# Mutating a minibinder against a bacterial GNAT acetyltransferase

The target was a bacterial protein containing an acetyltransferase (GNAT) domain: MKSVFRTFEPSDLESLVALMKQLGYEHTMDSLAANVRRVKTREGEVFVAEVNGKVVGVISAIMDVRLAEGVSGEIVSLVVSDQARGLGLVLMAEAWLKQYTSNIRVRANVLRTEAHDFYEKQGYRLKKRQAVFQKEW

The starting design was a minibinder of 67 residues: MSEEEKMKAKMEELFEFASESREELKELDEEEKKSLIYEMFKMYFPDFKEENEEMFEKFYKEFKESQ

The two are predicted to dock like this:
């Protein structure tokens, strides 16, 4: 059996902690579980890719509602072992988002050319580049 | 809109999405492709239960024949 793509389950948390760390984010199982709940209660979902019983990839999709633009979808937090798992996860997220919107975006660090090529192959086109300004208290 | 009309619209929407994703789906073997489409089917029909497997199999047969 090669891959199974499915919705997140609580038993996946330990694997997701490792995947988030690979993405550059430190979590506990409790903190990540809380975030999954927040995503789902705020019109989002989390999907995983499983190979031989091991979770090896994760993607999250959210609904993004803005005053000027209205409703669109966004793909966030994609971490995968290879391109085929990534394509399957993106298709799951797109299928879910397509039920609610025809407009989907993804944001990729301008320095990650592999991520840009990956999304362009799937029909995404560069729309704009933005600076991110952040303030913390 | 009747429940039957809503179900038909969802079936058409999923069928269209899967058909439009044909090139991406080629990256998966046949077992993986069927599994992925099954999960999408469950996503579109959240009240779907195992006793309704016939509905999915009919959908998937139609999709395969359209390729």
């Amino acid at each position: 059996m090669k891959s199974v793509f499915r919705t997140f389950e609580p038993s996946d948390l330990e694997s997701l902690v490792a995947l988030m760390k690979q993405l550059g984010y430190e979590h506990t199982m409790d903190s990540l579980a809380a975030n999954v709940r927040r995503v789902k209660t705020r019109e989002g979902e989390v999907f995983v890719a499983e190979v031989n019983g091991k979770v090896v990839g994760v993607i999250s999709a959210i609904m993004d509602v803005r005053l000027a633009e209205g409703v669109s979808g966004e793909i966030v937090s994609l971490v995968v072992s290879d391109q085929a798992r990534g394509l399957g996860l993106v298709l799951m997220a797109e299928a879910w988002l397509k039920q609610y919107t025809s407009n989907i975006r993804v944001r990729a660090n301008v320095l990650r050319t592999e991520a840009h090529d990956f999304y362009e192959k799937q029909g995404y086109r560069l729309k704009k580049r933005q600076a991110v300004f952040q303030k913390e208290w | 809109m009747s429940e039957e009309e809503k179900m038909k619209a969802k079936m058409e929407e999923l069928f269209e999405f899967a058909s439009e994703s044909r090139e991406e789906l080629k990256e998966l073997d046949e077992e993986e492709k069927k599994s992925l489409i099954y999960e999408m089917f469950k996503m579109y029909f959240p009240d779907f239960k195992e006793e309704n497997e016939e509905m999915f199999e009919k959908f998937y047969k139609e999709f395969k024949e359209s390729q």

The site centred on a target helix bearing Leu87, Gly88, Leu91, Met92, Ala95 and Trp96. With Phe5 and Phe47 from nearby strands, these formed a largely hydrophobic surface, bordered by the target's polar Lys2, Ser3, Arg6, Glu94, Lys98 and Gln99.

The starting binder met this surface with Phe17, Glu24, Leu25 and Glu27 from helix 1, Leu28 from the following loop, and Glu32, Leu36, Glu39, Met40, Met43 and Tyr44 from helix 2.

Nothing here was measured: the structures and effects on binding are a prediction model's guesses, presumably sensible ones. Each design was made from, and compared with, the best one so far, called the baseline.

## Design 1: Threonine in place of Ser21

Ser21, in the binder's helix 1, only grazed target Leu91. With threonine there, the design ranked about level with the start, which remained the baseline. Thr21 did rest against Leu91, but the extra methyl group apparently buried too little surface to matter.

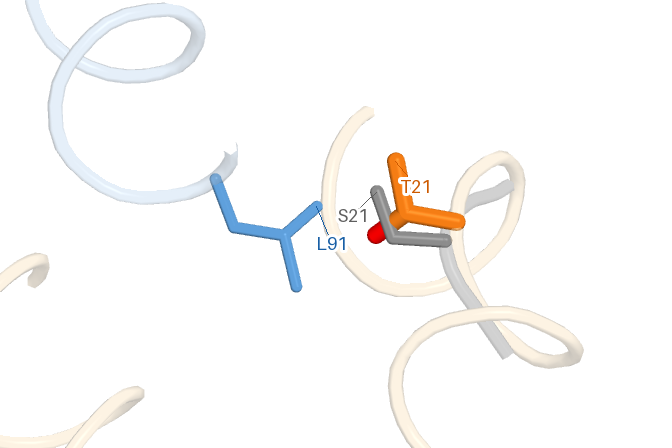
Threonine (new side chain, orange) in place of Ser21 (old side chain, gray), beside Leu91 (target, blue). Only one of the repeated predictions is pictured each time, with dashes for its possible hydrogen bonds; a bond that most other predictions lack is treated as absent in the text.

## Design 2: Glutamines in place of Glu24 and Glu27

Two glutamates in helix 1 became glutamines. Glu24 had lain against target Leu87 and Leu91, and Glu27 against Leu87. Predicted affinity rose, and this design became the baseline.

The glutamines touched the same leucines, while binder Leu28 lost its contact with target Phe5 and binder Glu32 lost some of its hold on target Ser3. Glutamine has nearly the shape of glutamate without the charge, so it probably cost less to shield from water beside hydrophobic side chains. Neither mutation was tested alone.

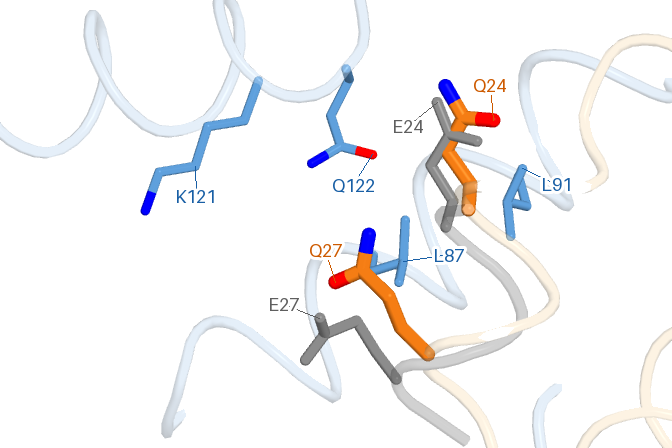
Glutamines in place of Glu24 and Glu27, with target Leu87, Leu91, Lys121 and Gln122.

## Design 3: Glutamine in place of Phe17, valine in place of Tyr44

Glutamine replaced Phe17 of helix 1, which covered target Glu94, Ala95 and Lys98. Valine replaced Tyr44 of helix 2, which touched target Ala95 and Gln99 and hydrogen-bonded to the Ala95 backbone. The modelled interaction became much weaker, and both mutations were dropped.

Gln17 merely brushed the target, and Val44 kept only the Gln99 contact. Contacts also shifted along helix 1, where Gln24 left target Leu91 and bonded to the backbone of target Lys121. Removing both rings likely left the surface around Ala95 poorly covered.

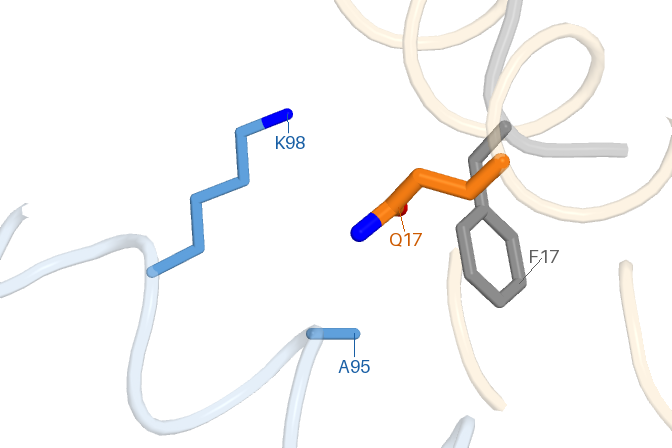
Glutamine in place of Phe17 near target Ala95 and Lys98, with the old binder laid onto the new pose.

## Design 4: Isoleucine in place of Glu31, proline in place of Glu39

Both mutations lay in helix 2, where Glu31 formed a salt bridge with target Lys2 and Glu39 leaned on target Arg6 and Met92. The design ranked far lower and was discarded.

Ile31 hardly reached Lys2, while Pro39 touched target Phe5 and Met92. New hydrogen bonds appeared elsewhere, but binder Glu32 lost its bond to the backbone of target Ser3. Proline lacks the amide hydrogen that a helix needs and may have distorted this one, although the lost salt bridge could also have contributed.

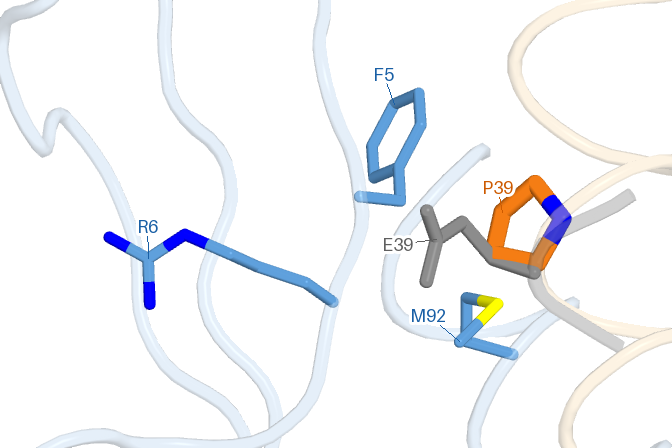
Proline in place of Glu39, with target Phe5, Arg6 and Met92.

## Design 5: Phenylalanine in place of Leu28

Leu28, in the loop between helices 1 and 2, had no lasting contact with the target in the baseline. Phenylalanine there made the modelled interaction stronger, and it joined the two glutamines in a new baseline.

The ring settled against target Phe5, Leu87 and Gly88, though binder Leu36 lost touch with target Leu91. Glycine has no side chain and leaves a hollow on a helix surface, which the larger phenylalanine probably filled where leucine fell short.

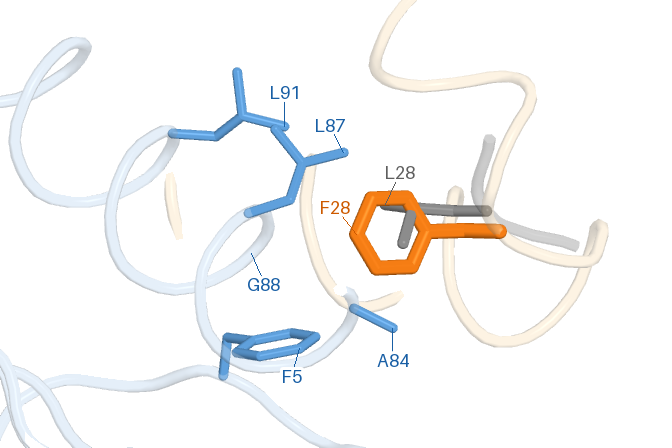
Phenylalanine in place of Leu28, with target Phe5, Ala84, Leu87, Gly88 and Leu91.

## Design 6: Proline in place of Glu50

Glu50, in helix 3, did not engage the target. Predicted affinity hardly moved with proline, and the baseline stood. Pro50 made no contact either. It lay near the start of its helix, where proline is usually easier to accommodate.

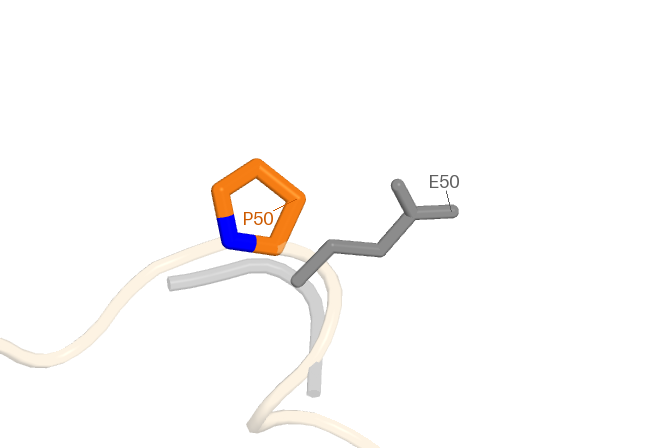
Proline in place of Glu50, with no target residue close enough to draw.

## Design 7: Glutamine in place of Glu39, tyrosine in place of Phe48

Glu39 of helix 2 now lay against target Phe5, Arg6 and Met92, whereas the binder's loop residue Phe48 had no regular partner on the target. The double mutant ranked about the same and was not kept. Gln39 preserved the glutamate's contacts and Tyr48 stayed out of the interface, so the target presumably met much the same surface.

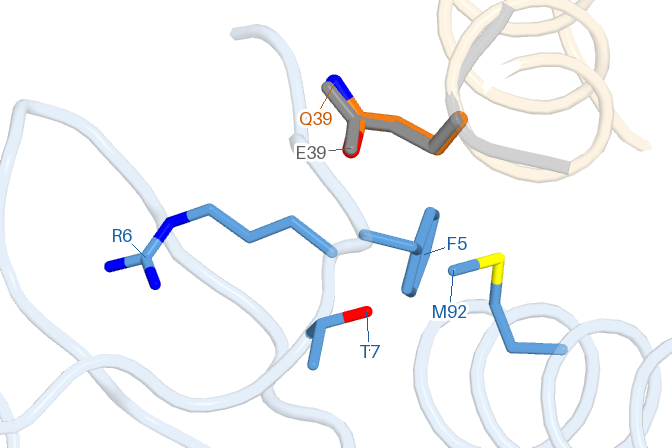
Glutamine in place of Glu39, with target Phe5, Arg6, Thr7 and Met92.

## Design 8: Glutamine in place of Glu39

The same mutation of Glu39, over target Phe5, Arg6 and Met92, was then made alone. The modelled interaction was essentially unchanged, and the baseline kept its glutamate. Glutamine again touched the same residues, which suggested that the negative charge offered little net benefit, even beside an arginine.

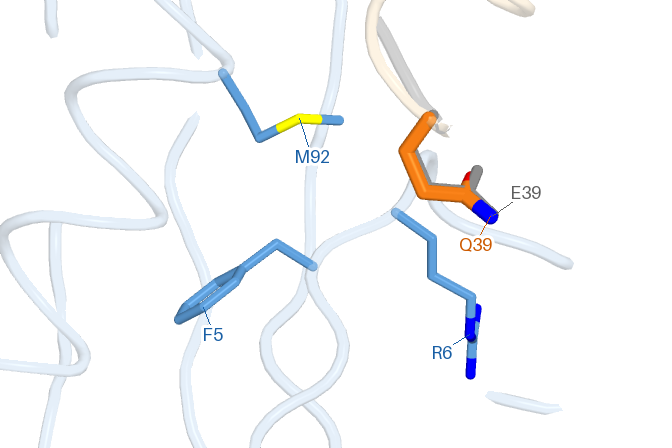
Glutamine in place of Glu39, with target Phe5, Arg6 and Met92.

## Design 9: Tyrosine in place of Lys10

Lys10, in helix 1, made only glancing contact with target Gln99. With tyrosine there, predicted affinity fell sharply, so lysine stayed. Tyr10 had no consistent contact with the target. So small a change at the interface did not explain so large a loss.

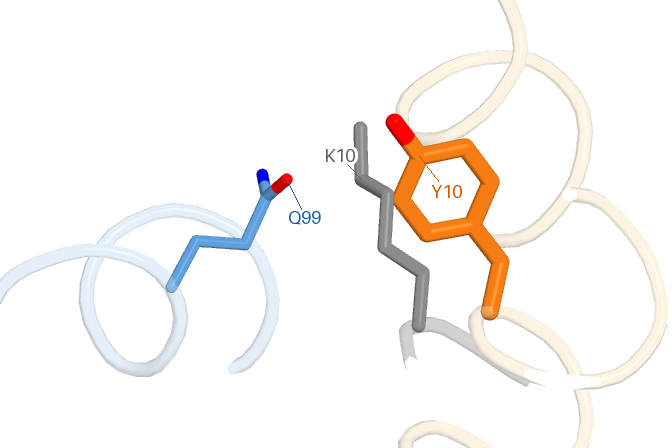
Tyrosine in place of Lys10, with target Gln99.

## Design 10: Leucine in place of Lys26, glutamate in place of Lys58

Neither Lys26 in helix 1 nor Lys58 in helix 3 belonged to the interface. Replacing them gave a design that ranked alongside the baseline and did not displace it. Leu26 and Glu58 also stayed clear of the target, and the more negative overall charge seemed to matter little.

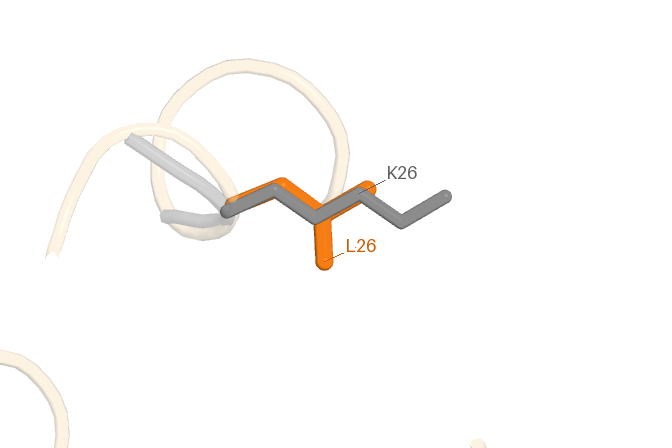
Leucine in place of Lys26, with no target residue near enough to show.

## Design 11: Lysine in place of Glu62

This mutation reversed the charge of Glu62, a helix 3 residue outside the interface. Predicted affinity held roughly steady, and the baseline was retained. Lys62 found no partner on the target, which was probably too distant for either charge to count.

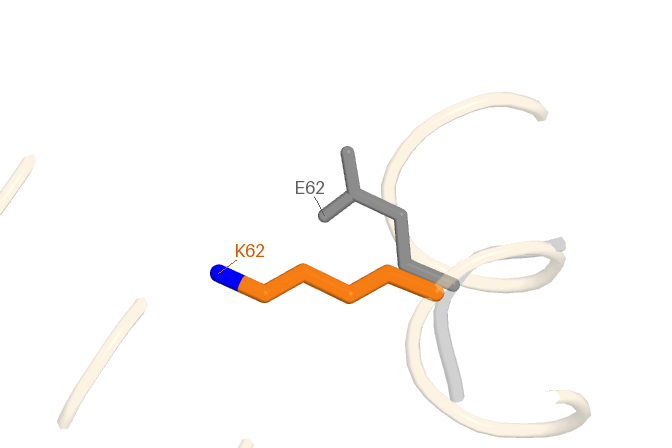
Lysine in place of Glu62, with no target residue within drawing range.

## Design 12: Arginine in place of Lys33

Although it belonged to helix 2, Lys33 made no stable contact with the target. Arginine left the modelled interaction about as strong as before and was not adopted. It kept the positive charge and gained no contact, so there was likely little for it to alter.

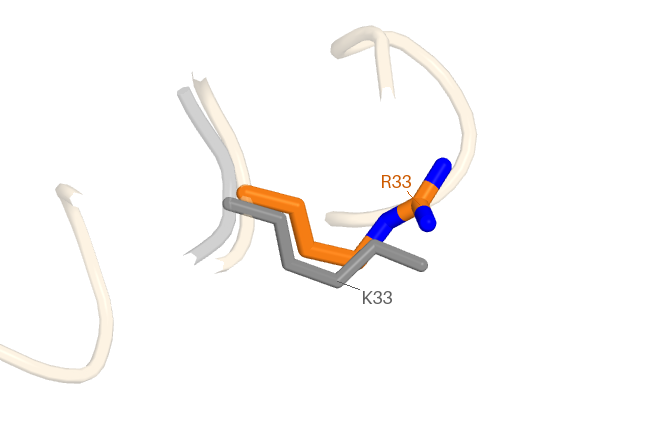
Arginine in place of Lys33, with no target residue close enough to appear.

## Design 13: Valine in place of Glu20, tyrosine in place of Leu36

Glu20 of helix 1 formed a salt bridge with target Lys98, and Leu36 of helix 2 sat on target Phe5 and Met92. The design ranked far below the baseline and was set aside.

The binder could not be placed reliably on the target, so its new contacts were unknown. Valine cannot form a salt bridge, and tyrosine may have been too bulky or polar for the leucine's space. Either mutation, or both, could have been responsible.

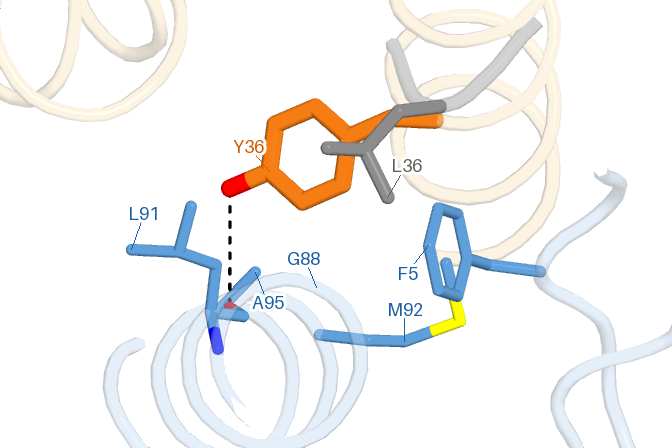
Tyrosine in place of Leu36, with target Phe5, Gly88, Leu91, Met92 and Ala95.

## Design 14: Histidine in place of Ala9, methionine in place of Leu36

Ala9 of helix 1 lay outside the interface, while Leu36 touched target Phe5 and Met92. There was no clear change in predicted affinity, and neither mutation was carried forward.

His9 did not reach the target. Met36 kept Phe5 but exchanged Met92 for target Gly88 and Leu91. Binder Leu25 also gained contact with Leu91, while binder Glu39 lost Phe5. These gains and losses seemed to cancel.

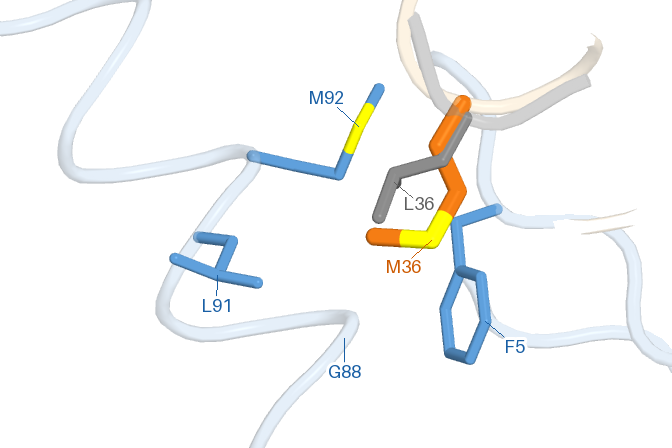
Methionine in place of Leu36, with target Phe5, Gly88, Leu91 and Met92.

## Design 15: Leucine in place of Phe17, valine in place of Tyr44

Binder Phe17 spanned target Leu91, Glu94, Ala95 and Lys98. Binder Tyr44 met target Ala95 and Gln99, with a hydrogen bond to the Ala95 backbone. With leucine and valine, predicted affinity fell steeply, and the baseline kept both aromatic residues.

Leu17 touched only Ala95, and Val44 had no persistent contact. New contacts from binder Glu32, Ser35 and Leu36 evidently did not compensate. Both replacements were hydrophobic, which suggested that this end of the site also called for reach, breadth or the tyrosine's hydrogen bond.

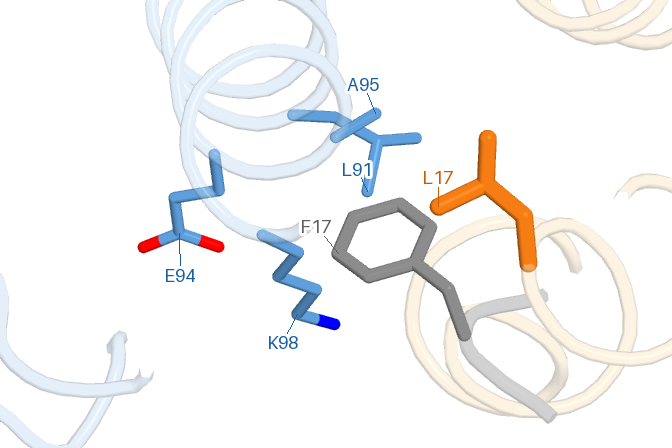
Leucine in place of Phe17, with target Leu91, Glu94, Ala95 and Lys98.

## Design 16: Leucine in place of Phe17, arginine in place of Gln24

Leucine again replaced the ring over target Leu91, Glu94, Ala95 and Lys98, and arginine replaced Gln24, which rested on target Leu87 and Leu91. The modelled interaction got weaker, and the pair was not kept.

Leu17 reached only Ala95 and Lys98. Arg24 held on to both leucines and added a salt bridge with target Glu94 and a hydrogen bond to target Gln122, while binder Phe28 slipped off target Gly88. Exposed polar bonds compete with water and may not have repaid the lost packing, but neither mutation's own effect was isolated.

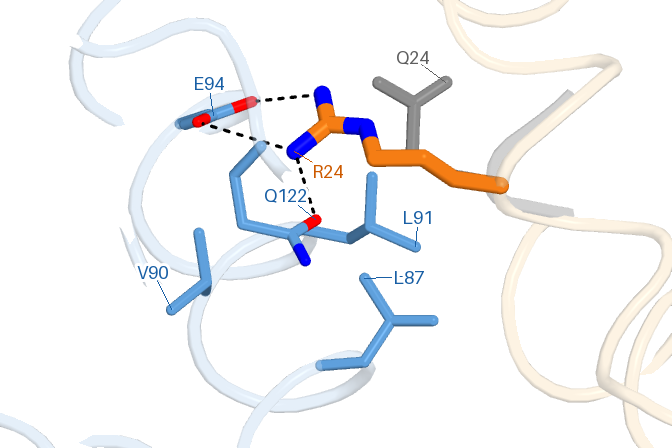
Arginine in place of Gln24, with target Leu87, Val90, Leu91, Glu94 and Gln122.

## Design 17: Methionine in place of Leu36

Here the only mutation was at Leu36, the helix 2 neighbour of target Phe5 and Met92. The design ranked about even with the baseline, so leucine remained. As in design 14, Met36 touched target Phe5, Gly88 and Leu91, with the same shifts at binder Leu25 and Glu39. A flexible hydrophobic side chain of similar size apparently served equally well.

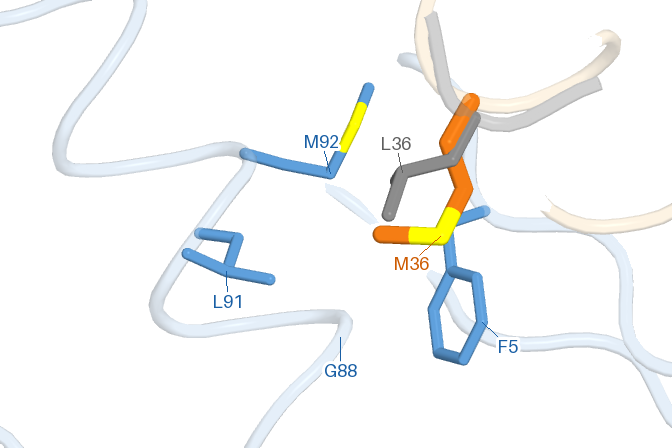
Methionine in place of Leu36, beside target Phe5, Gly88, Leu91 and Met92.

## Design 18: Methionine in place of Glu31

Glu31, early in helix 2, lay against target Lys2. The modelled interaction became neither clearly stronger nor weaker with methionine, and the baseline stood. Met31 lost the Lys2 contact, which therefore seemed dispensable. This pointed toward proline as the likelier problem in design 4, although that design had a different baseline and isoleucine at position 31.

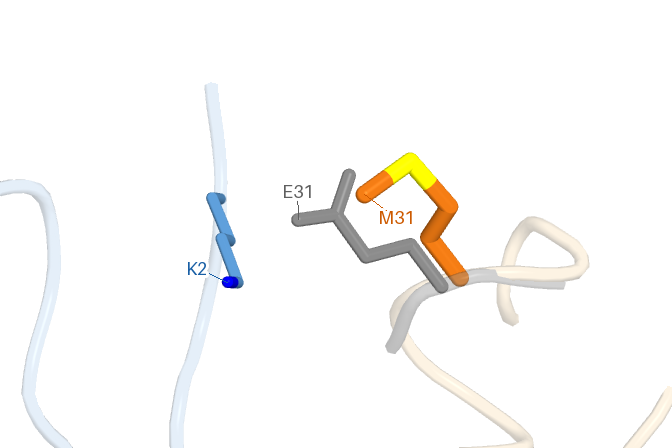
Methionine in place of Glu31, with target Lys2.

## The final design

The best design overall was design 5, with glutamines in place of Glu24 and Glu27 and phenylalanine in place of Leu28. It ranked far higher than the start, and its interface was predicted with confidence.

Its sequence was: MSEEEKMKAKMEELFEFASESREQLKQFDEEEKKSLIYEMFKMYFPDFKEENEEMFEKFYKEFKESQ

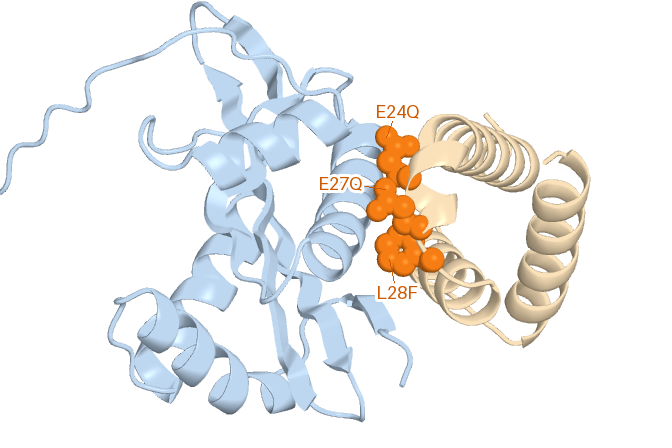
The final complex, with the target pale blue, the binder pale orange, and the changed side chains Gln24, Gln27 and Phe28 as orange spheres.

## What this target wanted from a binder

The predictions favored aromatic side chains at both ends of the target's hydrophobic surface. Binder Phe28 covered target Phe5, Leu87 and Gly88, while binder Phe17 and Tyr44 flanked target Ala95, the tyrosine bonding to its backbone. Between them, binder position 36 accepted leucine or methionine. Binder Met40 and Met43 completed the hydrophobic centre, and binder Glu32 bonded to the backbone of target Ser3, though these three were never varied.

Beside target Leu87 and Leu91, the predictions preferred a pair of neutral glutamines to glutamates at binder positions 24 and 27. Charge seemed unimportant at binder positions 31 and 39, and mutations outside the interface brought no predicted gain.

The mutations to avoid, by these predictions, were tyrosine in place of Lys10 and smaller side chains in place of Phe17 and Tyr44 together. Proline in place of Glu39, tyrosine in place of Leu36 and loss of the Glu20 salt bridge to target Lys98 were also suspect, although each was seen only alongside another mutation.